Substitutions in a minibinder against LolB

The target is the outer-membrane lipoprotein LolB from Alphaproteobacteria.

Target sequence: MPARSSSPTAHQIDWLRRGLGQPGGKLPLFDEKGQEIDRRTVRSCLKAGWAEPWFANPLKPDWLVCKLTDQGRAVIAD

Starting binder sequence: SFPSEAEINRRLAAALEEALKQIDKAPPKHRKKLERQIKKYAKLAKKGKLTLRSMLKAIGDVMPFIVSYEMNDVADQLNELNKLVQAKAAAQ

Folding the sequences together gives this model.
Amino acid sequence: MPARSSSPTAHQIDWLRRGLGQPGGKLPLFDEKGQEIDRRTVRSCLKAGWAEPWFANPLKPDWLVCKLTDQGRAVIAD
Amino acid sequence: SFPSEAEINRRLAAALEEALKQIDKAPPKHRKKLERQIKKYAKLAKKGKLTLRSMLKAIGDVMPFIVSYEMNDVADQLNELNKLVQAKAAAQ
């Protein structure tokens, strides 16, 4: 069993699941209440390979839009 | 070869007009502000008045909401335009 069998946190799972059923697996930057998704959640999912960049804009470097990867889909599947 | 700024303005106007048709997907609390912002950019784009830099500003300002409120066809169009504008600006 690999030591990197890091299970995603509840916040990571909730965010990644928002990409299920979305064309291209696009992930939101705001939750259903309009609150910005925690940047730490986004960054950690990127480092884990569960999400990857999809949209970036040079005038808005902090507003990276991500999409699910195959690894991200697998880690949240039961 | 890149499309002209006029052509890119036209495509951006069309994408923003489509977002306006889907504005009810935005939460009621934020809907009016988002609608005003999109209308402002759509009007400027329709008149051909956005520069490459202001196109990037417009796309960057709206994309987080377009994706978050699941206006997926618009998101795809804006992503393609975002890449196109960046490439055209870099080639100048």

Every structure and outcome here comes from computation, not from measurement.

Is predicted binding lower or higher after changing binder Asn79 to Trp? Neither; it is essentially the same. In helix 4, Asn79 rests against target Trp54 and Phe55. Tryptophan keeps both contacts and adds a hydrogen bond to the Trp54 backbone, but binder Gln86 loses its bond to target Ala56, which may cancel the gain. The starting design remains the current lead.

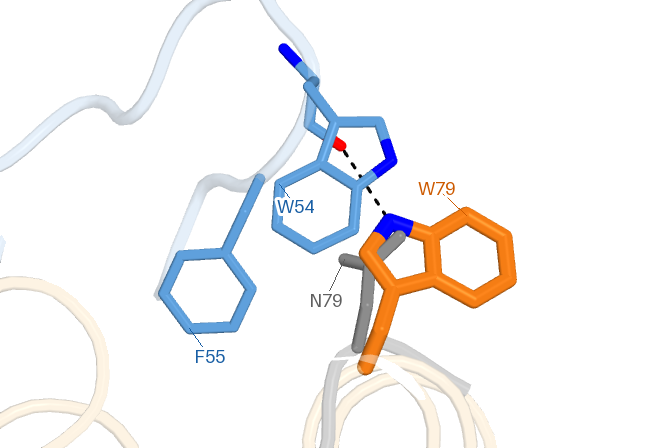
Binder Asn79 to Trp beside target Trp54 and Phe55, with the old side chain gray, the new one orange and target residues blue. The close-ups each come from a single predicted structure, whose polar contacts are dashed; the text goes by what most predictions agree on, which may be fewer bonds.

How does predicted affinity change with binder Lys57 to Ala, Ser68 to Asn and Asn82 to Thr? It falls sharply. The mutant cannot be placed reliably on the target. In the current lead, Ser68 hydrogen bonds to the backbone of target Leu29 and Phe30, and Asn82 to target Ala56 and Asn57. Disturbing either could be costly, but no single substitution can be blamed.

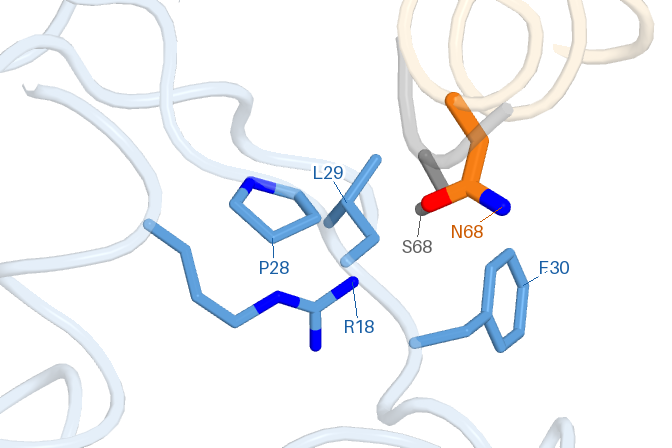
Binder Ser68 to Asn, with target Arg18, Pro28, Leu29 and Phe30.

Is the mutant with Pro27 to Asp and Arg53 to Pro expected to bind less well than the current lead? Yes, less well. Binder loop position 27 loses a faint contact with target Glu32, and position 53 nearly lets go of target Leu59. Binder Ser68 also loses its bond to target Phe30. Proline, lacking a backbone NH, may unsettle helix 3, though it is not tested alone.

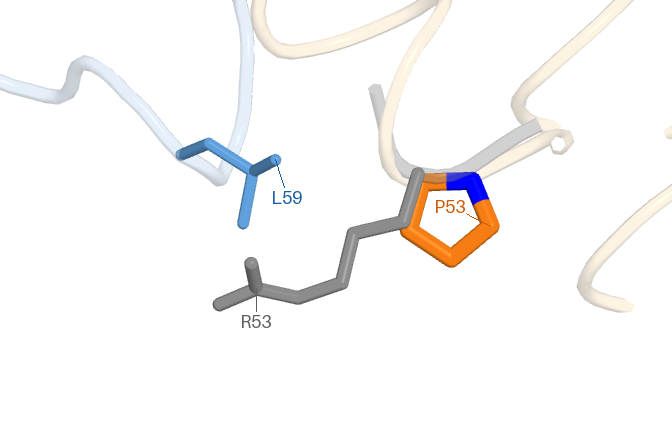
Binder Arg53 to Pro beside target Leu59.

Which word fits modelled binding after binder Lys57 to Ile, stronger or weaker? Weaker. The helix 3 lysine only grazes target Leu59, whereas isoleucine settles against it. That added hydrophobic contact looks helpful, so the contacts do not explain the result.

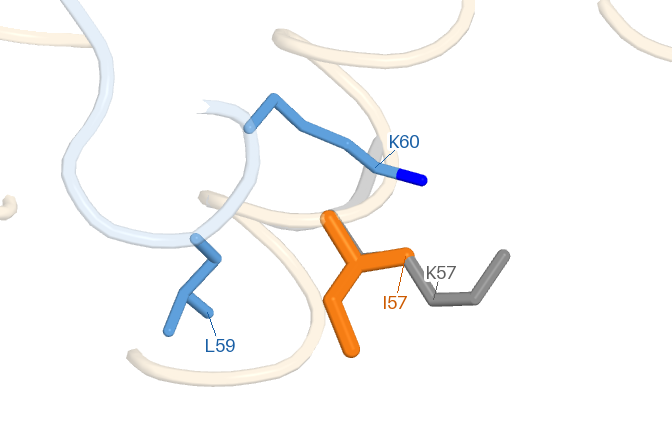
Binder Lys57 to Ile, with target Leu59 and Lys60.

Do binder Gly60 to Asn and Asp61 to Gln sacrifice predicted binding strength? Yes, a great deal. Neutral Gln61 gives up the salt bridge from helix 3 to target Lys60. Asn60 presses on target Asn57 and Lys60, which glycine only skims, and binder Leu56 and Asn82 each lose a contact. Lost charge pairing and crowding may both contribute.

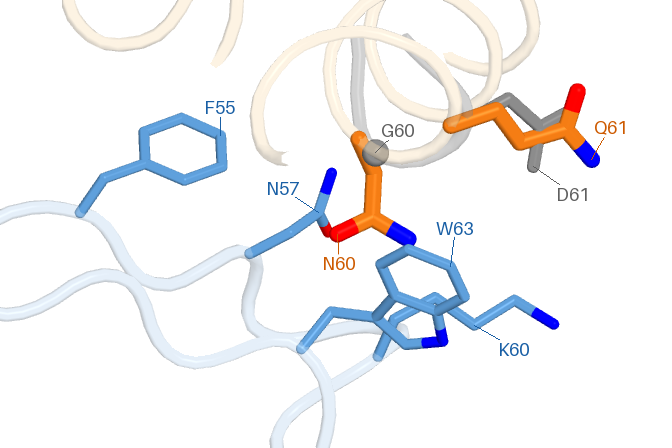
Binder Gly60 to Asn and Asp61 to Gln, with target Phe55, Asn57, Lys60 and Trp63.

Is computed binding lower or higher after binder Met63 to Arg? Much lower. Methionine reaches from helix 3 onto target Trp54 and Phe55, and with arginine no dependable bound structure emerges. This aromatic patch probably suits a flexible, nonpolar side chain far better than a charge that must shed water to fit.

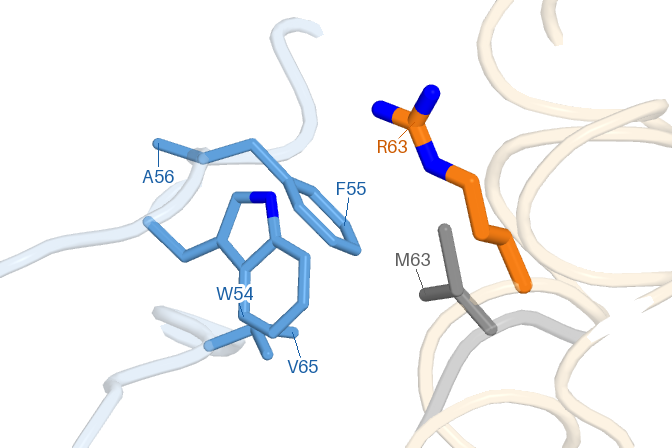
Binder Met63 to Arg, with target Trp54, Phe55, Ala56 and Val65.

What happens to predicted affinity with binder Asn72 to Tyr, Asn82 to Thr and Gln86 to Met? It falls steeply. All three lie in helix 4. Tyr72 keeps the hydrogen bond to target Gln22, but Thr82 and Met86 retain only packing, losing the bonds to target Ala56 and Asn57. Binder Met63, Val67 and Glu70 lose contacts too. The missing amides at 82 and 86 are a plausible cause, though not an isolated one.

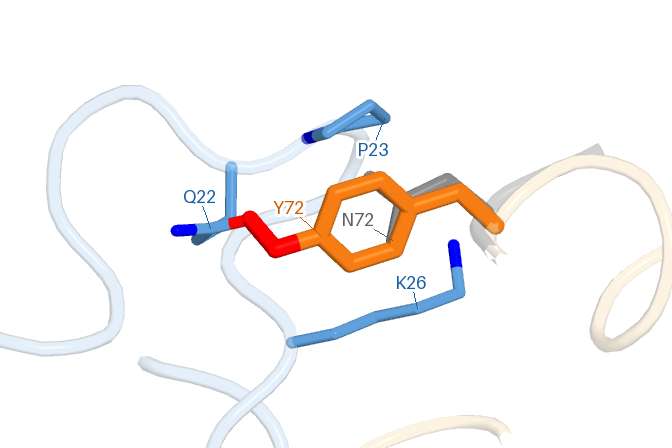
Binder Asn72 to Tyr, with target Gln22, Pro23 and Lys26.

Is the mutant with His30 to Gln, Met63 to Trp and Asn79 to Tyr predicted to bind less well than the current lead? Yes, less well. Both new rings still meet target Trp54 and Phe55, binder Trp63 also reaches target Val65, and binder Gln30 bonds to the backbone of target Lys33. These gains leave the decline unexplained.

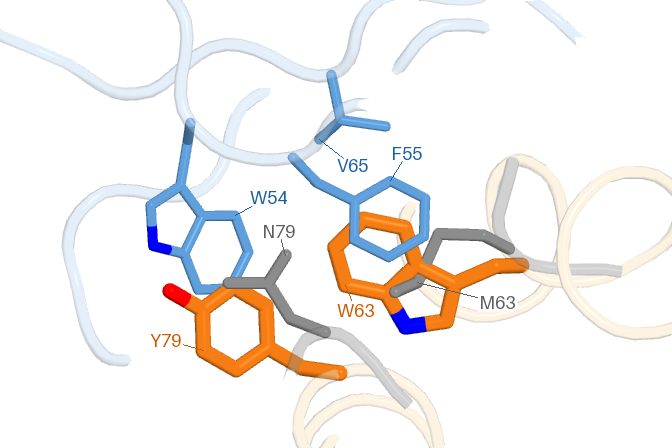
Binder Met63 to Trp and Asn79 to Tyr, with target Trp54, Phe55 and Val65.

Is modelled binding stronger or weaker with binder Arg53 to His, Asp61 to Phe and Ser68 to Ala? Weaker. Histidine maintains the contact with target Leu59. Phenylalanine, however, cannot form the salt bridge to target Lys60, and alanine has no hydroxyl for the backbone of target Leu29 and Phe30. Either polar loss could account for the drop.

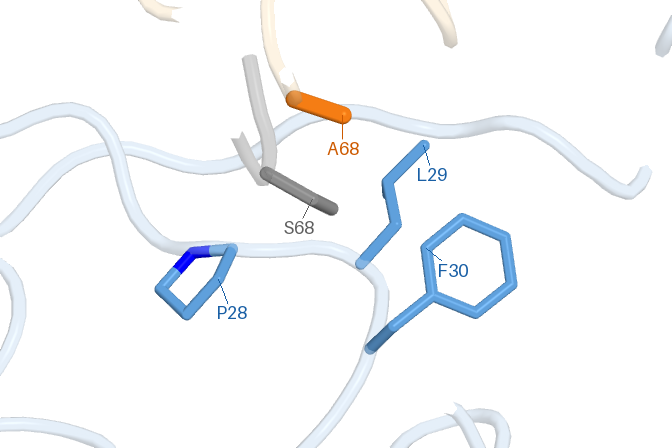
Binder Ser68 to Ala, with target Pro28, Leu29 and Phe30.

Does binder Glu70 to Asp sacrifice predicted binding strength? No, strength improves. In the loop between helices 3 and 4, the shorter acid keeps its hydrogen bond to target Gln22 but no longer lies against it. Binder Tyr69 now engages target Phe30 and the Asp31 backbone, and binder Lys29 meets target Gly34, suggesting that the binder seats better. This mutant becomes the current lead.

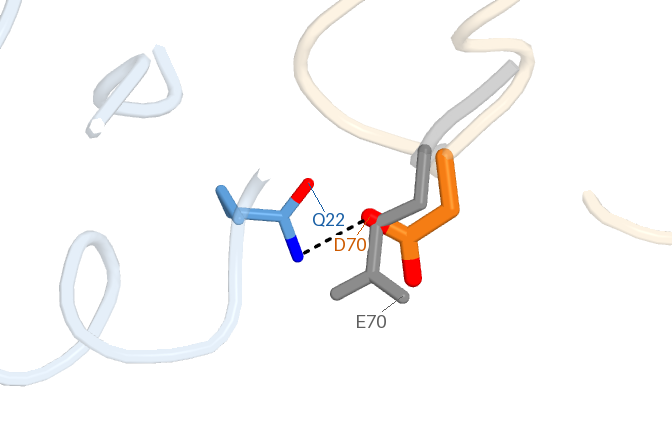
Binder Glu70 to Asp beside target Gln22.

Is expected binding lower or higher after binder Gly60 to Thr? Far lower. Glycine lies close to target Phe55, Asn57, Lys60 and Trp63, and the threonine mutant yields no trustworthy placement. Taken with the earlier asparagine mutant, this suggests there is little room for a side chain here.

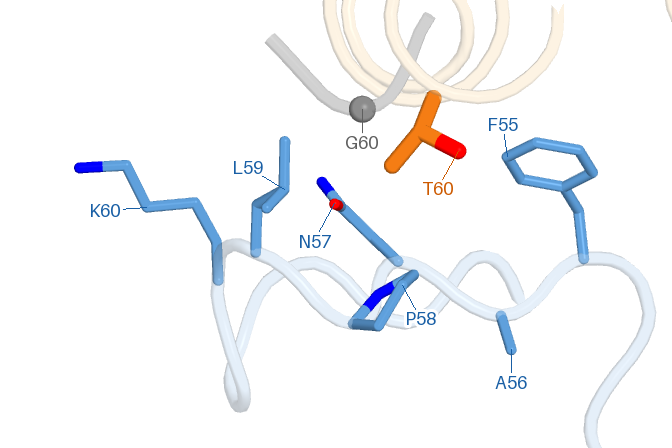
Binder Gly60 to Thr, with the target stretch from Phe55 to Lys60.

How does predicted affinity respond to binder His30 to Thr, Phe65 to Ile and Ser68 to Trp? It falls a long way. Position 30 loses its hold on target Gly34, and position 65 leaves target Phe30. Trp68 touches both of those residues but makes none of serine's backbone hydrogen bonds. Binder Pro64 and Tyr69 also come off target Phe30, so the combination seems to disrupt that whole patch.

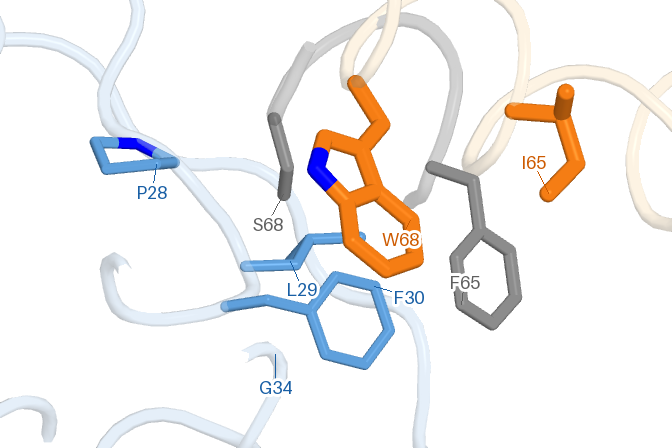
Binder Ser68 to Trp and Phe65 to Ile, with target Pro28, Leu29, Phe30 and Gly34.

Is the Phe65 to Tyr mutant predicted to bind less well than the current lead? Yes, less well. Either ring reaches target Phe30 from helix 3, but binder Tyr69 now loses target Phe30 and Asp31, and binder Ser68 slips off target Pro28. In this setting the added hydroxyl may displace its neighbors.

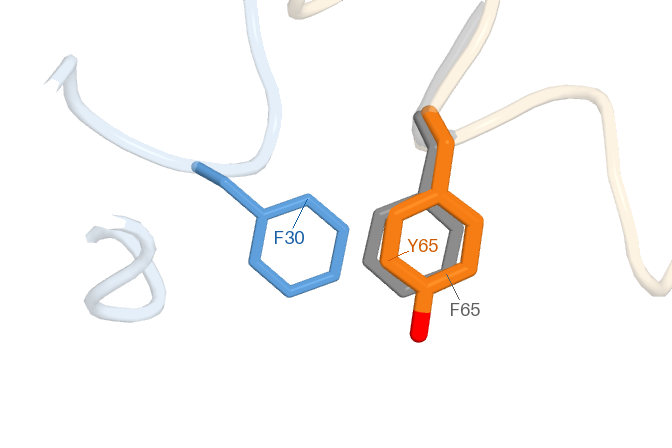
Binder Phe65 to Tyr beside target Phe30.

Which describes computed binding with binder Ile38 to Leu, Asp70 to Gly and Asp73 to Arg, stronger or weaker? Stronger. Neither position 38 in helix 2 nor 73 in helix 4 contacts the target steadily, before or after, and Gly70 gives up the bond to target Gln22. Binder Ala75 gains contact with target Lys26, while binder Tyr69 leaves target Phe30. The contacts offer no clear explanation. All three substitutions pass into the current lead.

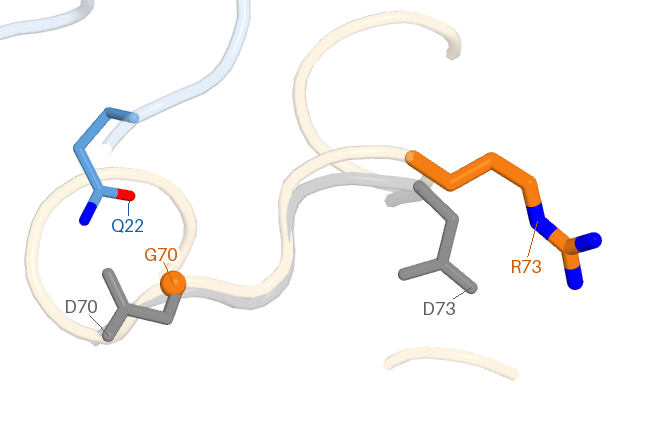
Binder Asp70 to Gly and Asp73 to Arg, with target Gln22.

Do binder Ala26 to Val and Lys57 to Glu cost predicted binding strength? No, strength improves. Loop position 26 has no lasting target contact either way. Binder Lys57 puts a positive charge near target Lys60, whereas glutamate brings a negative one and lightly brushes target Leu59 and Lys60. Since isoleucine here fares worse, attraction is a likelier explanation than simply removing lysine, although Val26 may contribute. Both substitutions join the current lead.

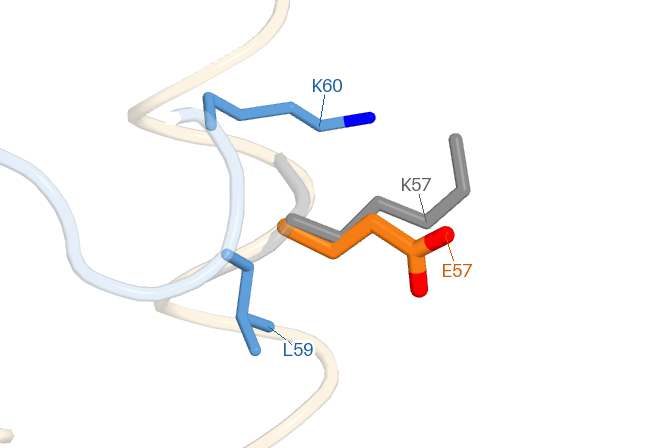
Binder Lys57 to Glu, with target Leu59 and Lys60.

Is predicted binding lower or higher after binder Met63 to Tyr? Lower. Tyrosine keeps target Trp54 and Phe55 and reaches target Val65, but binder Val67 loses Val65, and contacts shift elsewhere. As the tryptophan mutant also hints, a rigid ring may fit here less comfortably than methionine.

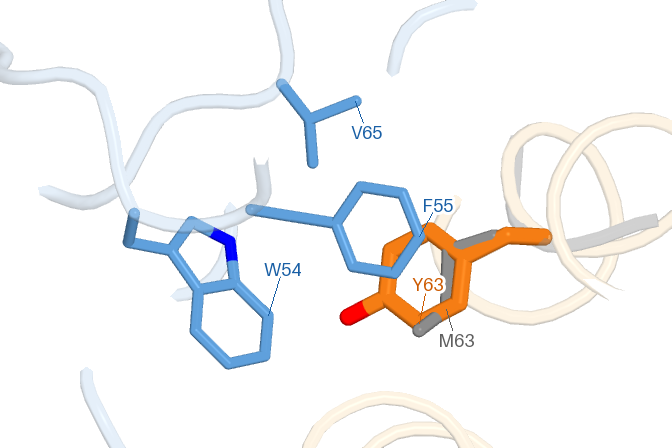
Binder Met63 to Tyr, with target Trp54, Phe55 and Val65.

What do binder Ser68 to Asp and Asn72 to Asp do to predicted affinity? It falls greatly. Asp68 still bonds to the backbone of target Leu29 and Phe30, and Asp72 still touches target Pro23, but binder Pro27, Lys29 and His30 each lose a contact. Partly burying new negative charges may cost more than the retained contacts provide.

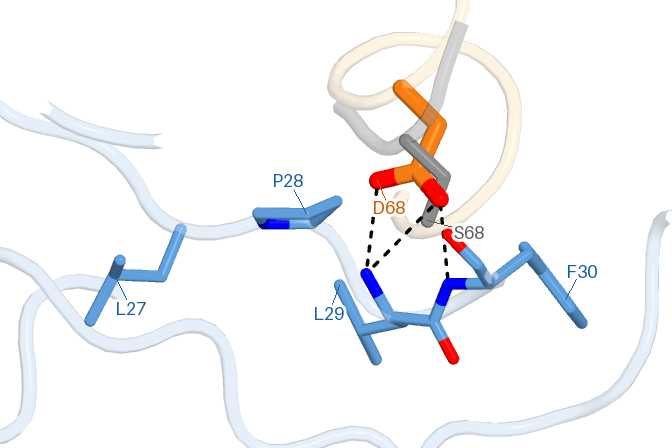
Binder Ser68 to Asp, with target Leu27, Pro28, Leu29 and Phe30.

Is the mutant with Pro27 to Lys, Leu56 to Arg and Ser68 to Tyr expected to bind less well than the current lead? Yes, far less well. Position 27 leaves target Lys33, and position 56 loses both target Leu59 and its backbone bond to target Asn57. Tyr68 trades serine's bonds for one to the backbone of target Glu32, perhaps because it is too large for the original site. The damage may be shared.

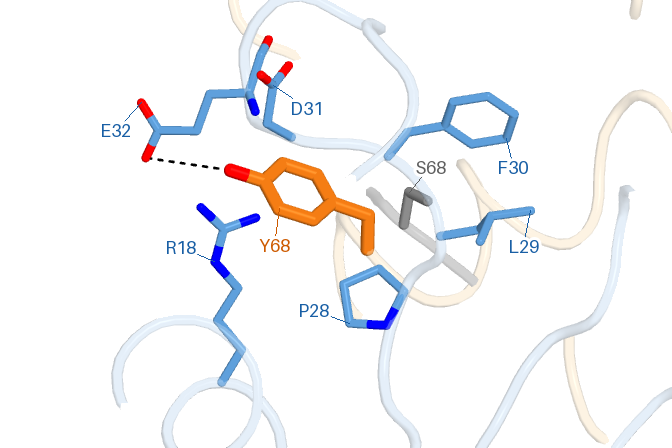
Binder Ser68 to Tyr, with target Arg18 and Pro28 through Glu32.

Is modelled binding stronger or weaker with binder His30 to Phe, Pro64 to Ala and Phe65 to Tyr? Neither; it is about equal. All three retain their packing around target Phe30, although position 30 loses its hydrogen bond to target Gly34 and binder Asn72 regains one to target Gln22. Tyr65 alone is unfavorable in an earlier lead, so its effect seems to depend on its surroundings. The current lead stays.

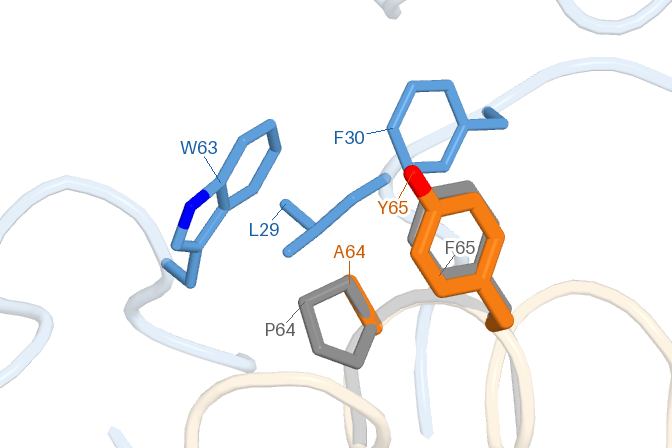
Binder Pro64 to Ala and Phe65 to Tyr, with target Leu29, Phe30 and Trp63.

The best design overall carries Ala26 to Val, Ile38 to Leu, Lys57 to Glu, Glu70 to Gly (by way of Asp) and Asp73 to Arg. It is predicted to bind far better than the start, with a confidently modelled interface.

Final binder sequence: SFPSEAEINRRLAAALEEALKQIDKVPPKHRKKLERQLKKYAKLAKKGKLTLRSMLEAIGDVMPFIVSYGMNRVADQLNELNKLVQAKAAAQ

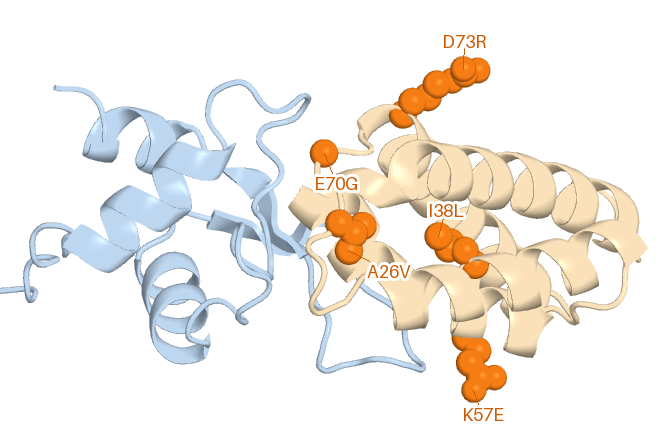
The final complex, with the target pale blue, the binder pale orange and side chains that differ from the start as orange spheres.

The predictions favor an interface carried by binder helices 3 and 4. Against target Trp54 and Phe55, they prefer flexible, nonpolar Met63, accompanied by binder Ile59 and Asn79, where tryptophan is also tolerated. At the target loop around Phe30, they favor small, neutral Ser68 bonding to the backbone, with packing from binder Pro64, Phe65 and Tyr69. Near target Lys60, they favor glycine at binder position 60 and acids at 57 and 61. The amides of binder Asn82 and Gln86 hold the backbone of target Ala56, binder Leu56 and Arg53 cover target Leu59, and binder Asp76 pairs with target Lys26, though that pair is untested. Binder position 70 does well with something shorter than glutamate.

The predictions argue against arginine or a large ring at binder position 63, a side chain at 60 and isoleucine at 57. Every mutant replacing binder Asp61, Ser68 or Asn82 also fares worse, though always alongside other substitutions. Extra bulk and extra contacts are not enough to raise predicted affinity for this target.